Designing a nanobody against an archaeal SRP19

The chemical problem at this site is to fit a mixed surface, where positively charged lysine and arginine side chains lie among aromatic rings, aliphatic groups and exposed backbone. A binder must cover the greasy parts without stranding the polar ones. The target is the signal recognition particle 19 kDa protein (SRP19) of an unclassified Candidatus Bathyarchaeota, and the binder is a nanobody. All structures and binding effects here are computed, not measured, and they may be mistaken.

Target sequence: MMLASNSKSIMPTNRGRIMHKKDKIILWPIYFDAAKTRGQGRRVPKTLAVPSPRIDELKEAVERLGLKYEMLLEASYPKTPWLKTGALLIDRNEKKNDLVKKVAKQLLKLREKFSSK

Starting nanobody: QVQLVESGGGLVQAGGSLRLSCAASGFTDPILFPAWYRQAPGKEREWVAAIEVQFDDIKYADSVKGRFTISRDNAKNTVYLQMNSLKPEDTAVYYCYVISNGQYWGQGTQVTVSA

The predicted pose of the binder on its target:
């Protein structure tokens, strides 16, 4: 007994098994924010974090690592929907924790370079 | 062509339960960040619950912890929100939200909790 509500989805091309695709990972600036707790969204130790990271800094870090990415402009981390920080979608070929750590280290290098002694 | 369709809203007495569903169709990329938001009349939209798929982590707003449970069924590409011990202050339009190759919002489903 159902309505013809007309939601016709496009059929997937492969059924019955998981297709192996390159994984994607989202990187939010808050993952790397030294001023945030892990409960607030930080995903690296404070020793690998920077204060108030910006999406443009993450973009540069990912570019220096040679990673493919797409920007999600004005995206908000779900726990802080009023902060439209943006996010990056990254094509991942390695374990996610290793990738996040690499990006964090690259972000630290960028901050040290611009805050010379 | 991509769609998020919520269902399961309705009118319920305080203390009751509802289960919301969000069926995702047309997505060719994985859903990475399924979430539920809500908006009560005259208030700003607020986050309710999310799954950070890439870290196997589930987070809840403090106001719903212990009462609401977010879950998903990857085979059906469907996200759920089980809402127990409902209170009148849970009355709102509930929106499904996902990140895949972009951001996507559902049209919302009304939940009304009467005293």
């Amino acid at each position: 007994m159902m309505l013809a509500s007309n939601s016709k989805s496009i059929m997937p091309t492969n059924r019955g098994r998981i297709m192996h695709k390159k994984d994607k990972i989202i990187l939010w600036p808050i993952y790397f924010d030294a001023a945030k707790t892990r409960g607030q969204g930080r995903r690296v130790p404070k020793t690998l974090a920077v204060p108030s990271p910006r999406i443009d800094e993450l973009k540069e870090a990912v570019e220096r690592l040679g990673l493919k990415y797409e920007m999600l402009l004005e995206a908000s981390y779900p726990k802080t929907p009023w902060l439209k920080t943006g996010a990056l979608l990254i094509d991942r070929n390695e374990k996610k924790n290793d990738l996040v750590k690499k990006v964090a280290k690259q972000l630290l290098k960028l901050r040290e370079k611009f805050s010379s002694k | 062509q991509v769609q998020l369709v919520e269902s399961g809203g309705g009118l319920v007495q305080a203390g009751g339960s509802l289960r919301l569903s969000c069926a995702a169709s047309g997505f060719t990329d994985p859903i990475l960040f399924p979430a539920w938001y809500r908006q009560a009349p005259g208030k700003e939209r607020e986050w309710v619950a999310a799954i950070e798929v890439q870290f196997d982590d589930i987070k809840y707003a403090d106001s719903v912890k212990g009462r609401f449970t977010i879950s998903r069924d990857n085979a059906k590409n469907t996200v759920y929100l089980q809402m127990n011990s409902l209170k009148p202050e849970d009355t709102a339009v509930y929106y499904c939200y996902v990140i895949s190759n972009g951001q996507y919002w559902g049209q919302g489903t009304q939940v009304t909790v009467s005293a």

Residues are numbered sequentially along each chain, without an antibody numbering scheme. Mutations are always in the binder. Each variant is made from and compared with the current lead, which at first is the starting nanobody.

Is complex formation with the target favoured or disfavoured by F55I together with Y97M?

Prediction: Disfavoured, so the current lead stays. In CDR2, F55 lies against target Y31, R43 and K96, whereas isoleucine keeps only R43. In CDR3, M97 gains contact with target P78, which Y97 did not have. Losing the flat ring at 55 is a plausible cost, but the two effects cannot be separated.

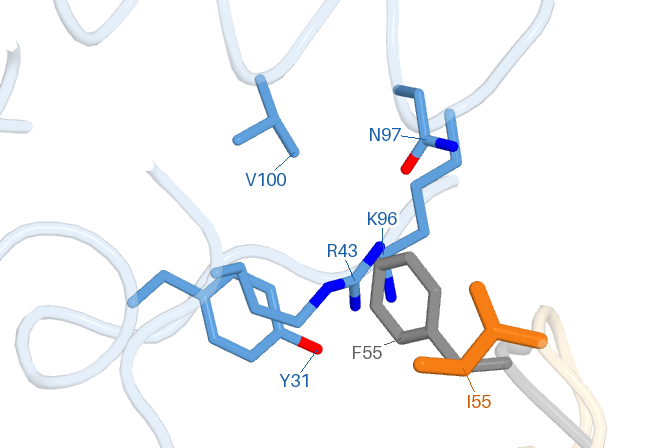
F55I near target Y31, R43 and K96, with the old side chain gray, the new one orange and target residues blue, as in all close-ups. Here and below, any dashes link polar atoms that lie close in one sampled model; the discussion ignores those that don't recur across predictions.

True or false: relative to the current lead, Q103Y would favour binding.

Prediction: False; it would disfavour binding, and is dropped. Glutamine and tyrosine at this CDR3 position both rest on target A75. The larger ring finds no new partner, and the contacts do not explain the loss.

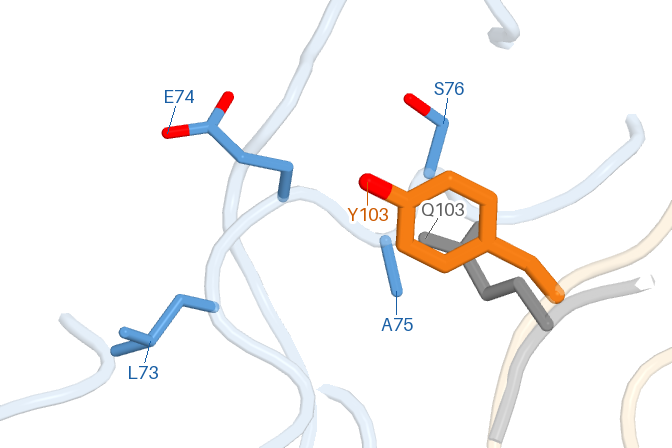
Q103Y with target L73, E74, A75 and S76.

So if I introduce F55W, does binding go down?

Prediction: No, it goes up, and this variant becomes the current lead. Tryptophan keeps the contacts with target R43 and K96, reaches V100, and forms a hydrogen bond with Y31. Its broad ring probably suits the long, positively charged side chains, and it offers an NH group that phenylalanine lacks.

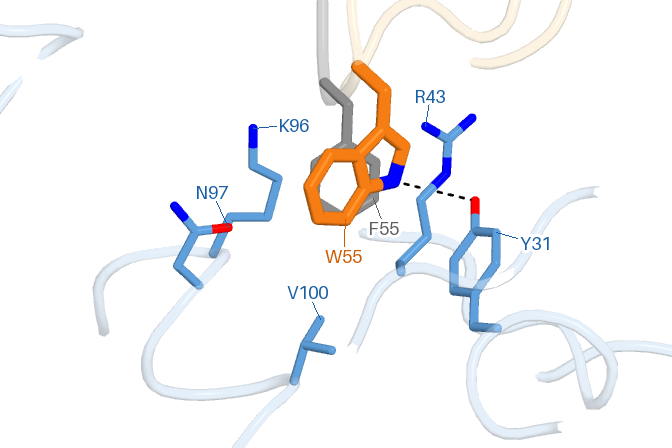
F55W among target Y31, R43, K96, N97 and V100.

What does W55F combined with Q103E do to affinity for the target?

Prediction: It reduces it, and neither mutation is kept. Phenylalanine gives up the hydrogen bond to target Y31 and the contacts with K96 and V100. In the current lead, Q103 touches target L72 and A75 and hydrogen-bonds to the L73 backbone; glutamate retains only A75. Glutamate cannot donate to a backbone carbonyl, which may matter, but undoing F55W could explain the result alone.

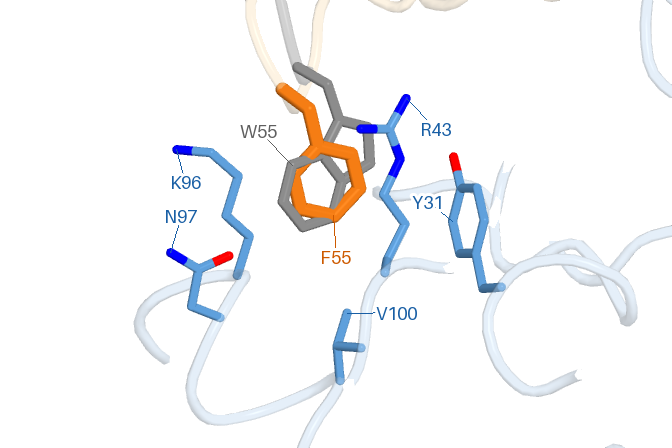
W55F among target Y31, R43, K96, N97 and V100.

What is P30S likely to do to binding?

Prediction: Likely nothing, so the current lead stands. Neither proline nor serine at this CDR1 position makes a lasting contact with the target, although the binder settles into a different pose.

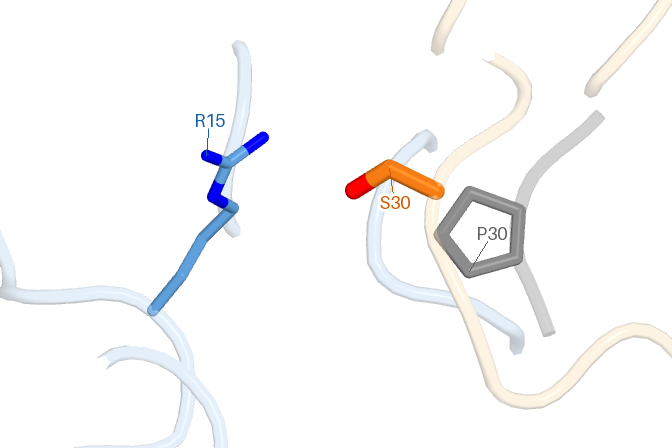
P30S with target R15.

Is complex formation favoured or disfavoured by K59Y?

Prediction: Neither, and the mutation is set aside. K59 in CDR2 lies against target Y77 and K79, with its positive charge close to R43. Tyrosine removes that pairing of like charges, hydrogen-bonds to R43 and Y77, and touches P78 and K79. The contacts look more attractive, and they do not reveal why no gain follows.

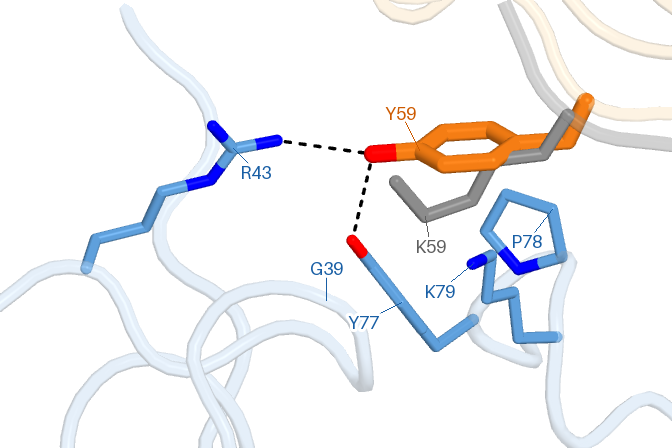
K59Y near target G39, R43, Y77, P78 and K79.

True or false: I99L would favour binding to the target.

Prediction: False; it would disfavour binding, so isoleucine stays. Both side chains at this CDR3 position meet the hydrophobic patch of target I26, W28 and L72. With leucine, however, the pose shifts, binder F33 loses target I26, and binder Q103 loses target L72. The position of the side chain's branch seems to matter for seating its neighbours.

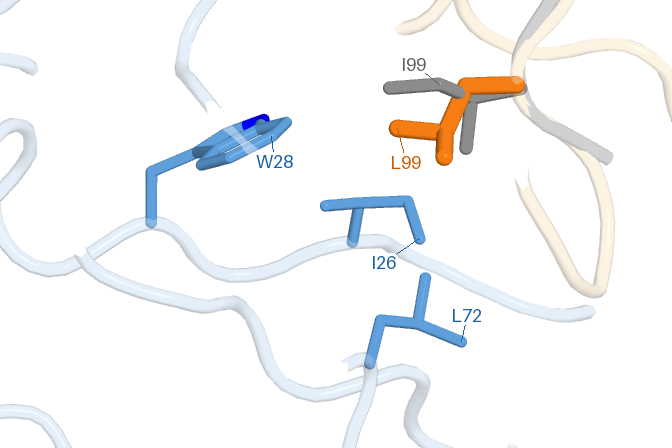
I99L at target I26, W28 and L72, with the old binder laid onto the new pose.

If I introduce E52K, does binding go down?

Prediction: Yes, it drops sharply, and the variant is discarded. E52 in CDR2 forms a salt bridge with target R43 and hydrogen bonds with Y31 and Y77. The lysine variant yields no reliable pose, so its contacts are unknown. A likely explanation is that it puts a positive charge beside R43 and cannot accept hydrogen bonds from the tyrosines.

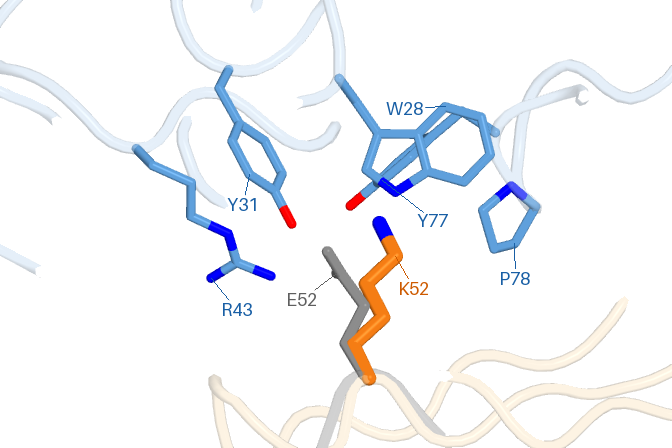
E52K near target W28, Y31, R43, Y77 and P78, with the variant laid onto the earlier design's pose.

What do Q54A and W55F together do to affinity?

Prediction: They reduce it, and the current lead is unchanged. Q54 in CDR2 lies along target I25 and I26 and hydrogen-bonds to Y31 and the I26 backbone. Alanine keeps I25 and a hydrogen bond from its own backbone to target K96, but loses the rest. F55 again lacks tryptophan's hydrogen bond and reach, so the cost of shortening Q54 is not isolated.

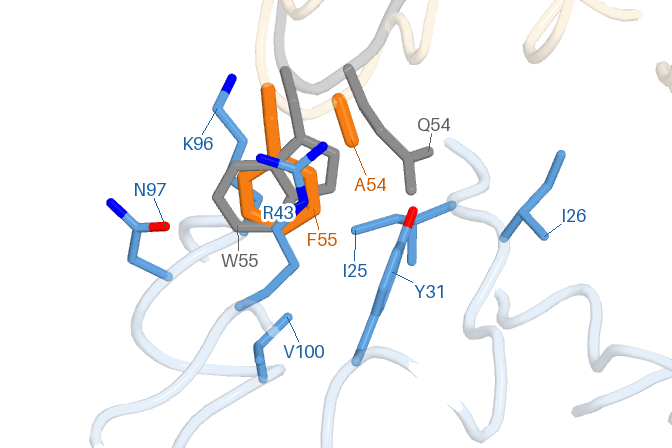
Q54A and W55F near target I25, I26, Y31, R43 and K96.

What is D29S likely to do to binding?

Prediction: Likely nothing, and it is not carried forward. Aspartate and serine at this CDR1 position only graze target K24. The negative charge apparently contributes little, despite the nearby lysine.

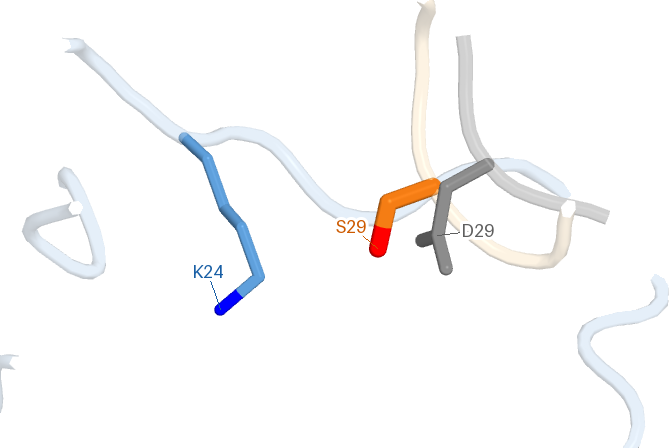
D29S beside target K24.

Is complex formation favoured or disfavoured by E52N?

Prediction: Neither, so E52 remains. Asparagine keeps the hydrogen bond to target Y31 but loses Y77 and the R43 salt bridge. The pose shifts, and binder Q54 gains a hydrogen bond to the target K24 backbone while giving up other contacts. The salt bridge thus seems dispensable, which suggests that E52K suffered from the lysine more than from the missing acid.

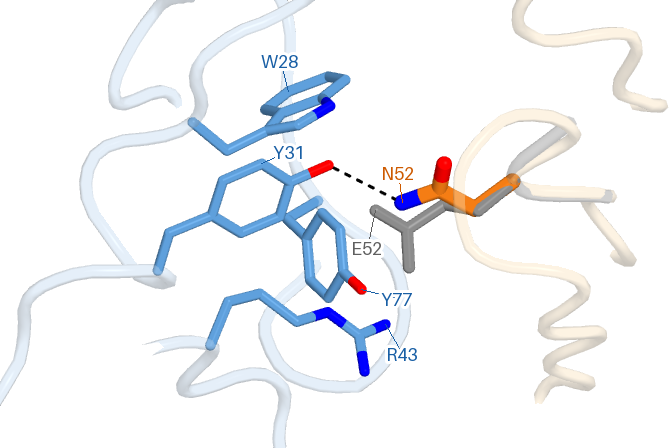
E52N near target W28, Y31, R43 and Y77.

True or false: S100L would favour binding.

Prediction: False; binding would be essentially unaffected, and serine stays. Either residue at this CDR3 position just brushes target K24 and L89, so the added hydrophobic surface probably finds little to cover.

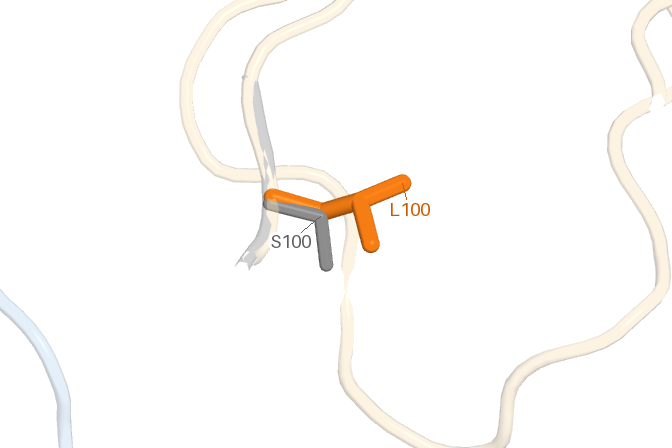
S100L, with no target residue close enough to be drawn.

So if I introduce D29Y and P30S, does binding go down?

Prediction: No, it goes up, and both mutations enter the current lead. Y29 lies against target K22 and K24, where D29 scarcely reached K24, and S30 hydrogen-bonds to target D23. An aromatic ring can cover the hydrocarbon stems of lysines, and replacing proline may let the loop adapt. Since P30S alone made no predicted difference, the tyrosine seems necessary, but it may rely on the serine.

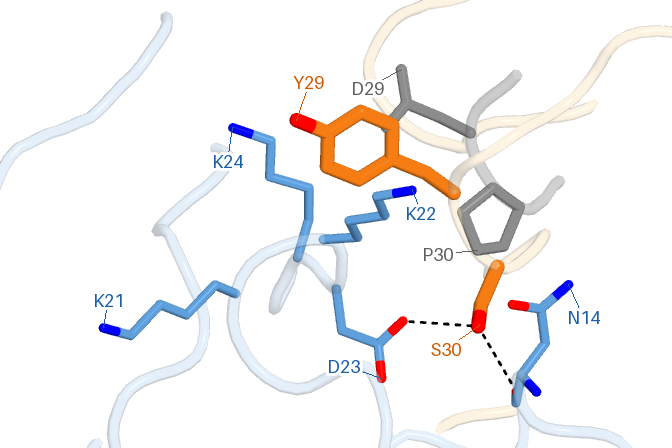
D29Y and P30S beside target K21, K22, D23 and K24.

What does E52D together with W55Y do to affinity?

Prediction: It reduces it, and the pair is dropped. The shorter D52 keeps the salt bridge with target R43 and the hydrogen bond to Y31, but no longer reaches Y77. Y55 hydrogen-bonds to target N97 in place of Y31. The pose shifts, and binder Q54 loses target I25, I26 and its hydrogen bond to Y31. This variant alone cannot apportion the loss.

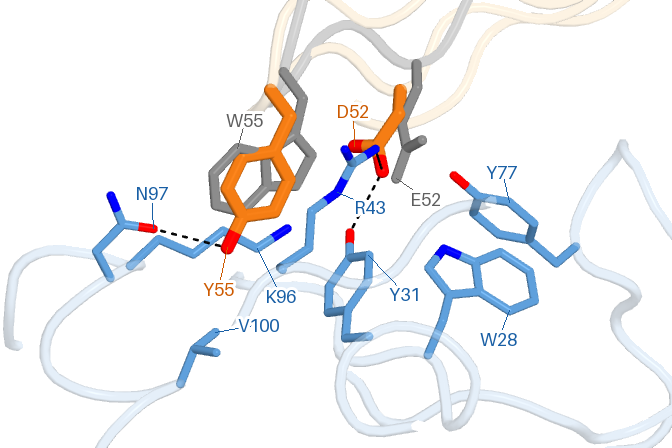
E52D and W55Y near target Y31, R43, Y77, K96 and N97.

What is W55Y by itself likely to do to binding?

Prediction: Likely nothing, so tryptophan is retained. Tyrosine covers target Y31, R43 and K96 and hydrogen-bonds to N97, suggesting that either large ring with a polar group will serve. Binder Q54 rearranges as in the previous variant, here without a predicted penalty. That points to E52D, at least alongside Y55, as the source of the earlier loss. An acid with a shorter reach may pull the loop out of place in a way neutral asparagine need not.

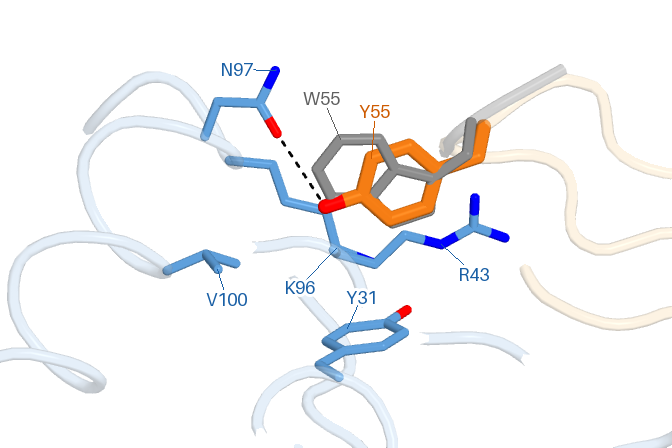
W55Y among target Y31, R43, K96, N97 and V100.

Is complex formation favoured or disfavoured by F33L?

Prediction: Favoured, and this variant becomes the current lead. Phenylalanine and leucine at this CDR1 position both touch target W28 and P78. The smaller, more flexible leucine may fit between them more easily, though the unchanged partners do not establish a reason.

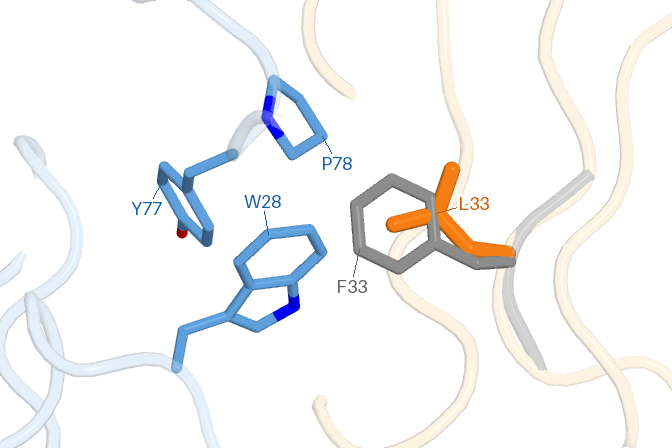
F33L near target W28, Y77 and P78.

True or false: S30E combined with I99Q would favour binding.

Prediction: False; it would strongly disfavour binding, and neither is kept. S30 hydrogen-bonds to target D23 and, backbone to backbone, to K22. Glutamate loses both bonds and would bring a like charge toward D23. Q99 places a polar amide against target I26 and W28 and loses L72. The pose shifts, weakening the contacts of binder Y29, L32 and L33. Either mutation, or both, could be responsible.

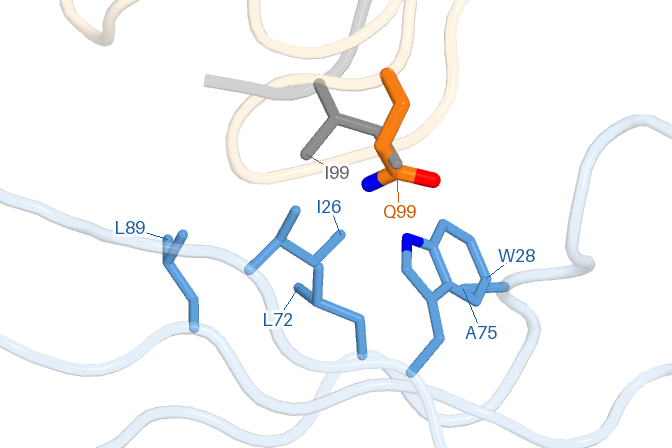
I99Q near target I26, W28 and L72.

If I introduce V53D, does binding go down?

Prediction: Yes, it drops a long way, so valine stays. V53 in CDR2 has no persistent target contact. Aspartate touches target K96 without forming a salt bridge, the pose shifts, and binder Q54 loses target I25 and its hydrogen bond to the I26 backbone. Valine may help to shape the loop that presents its neighbours.

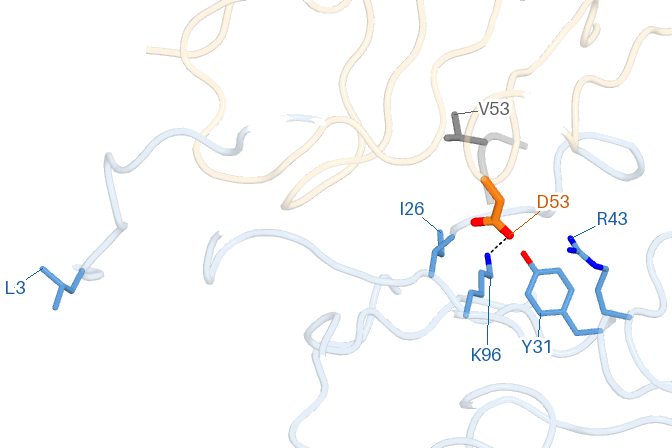
V53D near target I26, Y31, R43 and K96.

What does I51V do to affinity for the target?

Prediction: It leaves it about the same, and the current lead stands. Neither residue at this CDR2 position stays in contact with the target, and removing a methyl group appears to be tolerated.

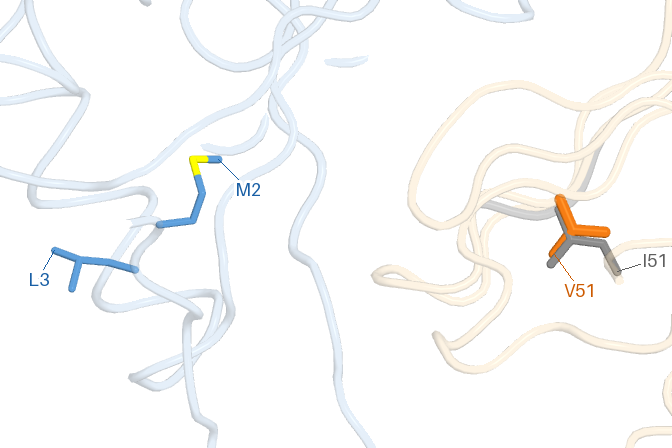
I51V with target M2 and L3.

The best design overall carries D29Y, P30S, F33L and F55W. It is predicted to bind far better than the starting nanobody, and its interface is modelled with confidence.

Final nanobody: QVQLVESGGGLVQAGGSLRLSCAASGFTYSILLPAWYRQAPGKEREWVAAIEVQWDDIKYADSVKGRFTISRDNAKNTVYLQMNSLKPEDTAVYYCYVISNGQYWGQGTQVTVSA

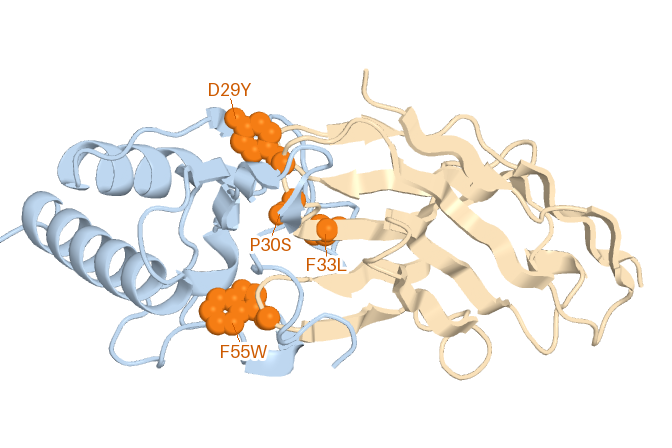
The whole final complex, with the target pale blue, the binder pale orange and side chains that differ from the start as orange spheres.

What, then, does this target want from a binder? Around target Y31, R43 and K96, the predictions favour a large aromatic ring that can hydrogen-bond at binder position 55, either tryptophan or tyrosine. Beside it they favour glutamate at 52, with asparagine tolerated, and valine at 53. The modelled interface also uses Q54 along the target I25 and I26 strand, and D57 against target R43.

On the hydrophobic surface of target I26, W28, L72 and P78, the predictions favour well-fitted aliphatic side chains, leucine at binder 33 and isoleucine at 99, flanked by L32, framework W47 and Q103. Along target K22 to K24, they favour binder Y29 paired with S30.

They argue against lysine at binder 52, aspartate at 53, leucine at 99 and tyrosine at 103. With less certainty, since these come only in pairs, they also argue against aspartate at 52, glutamate at 30 and glutamine at 99. Although the site is rich in positive charge, the predicted gains come from shape, packing and hydrogen bonds, and none comes from adding an acid.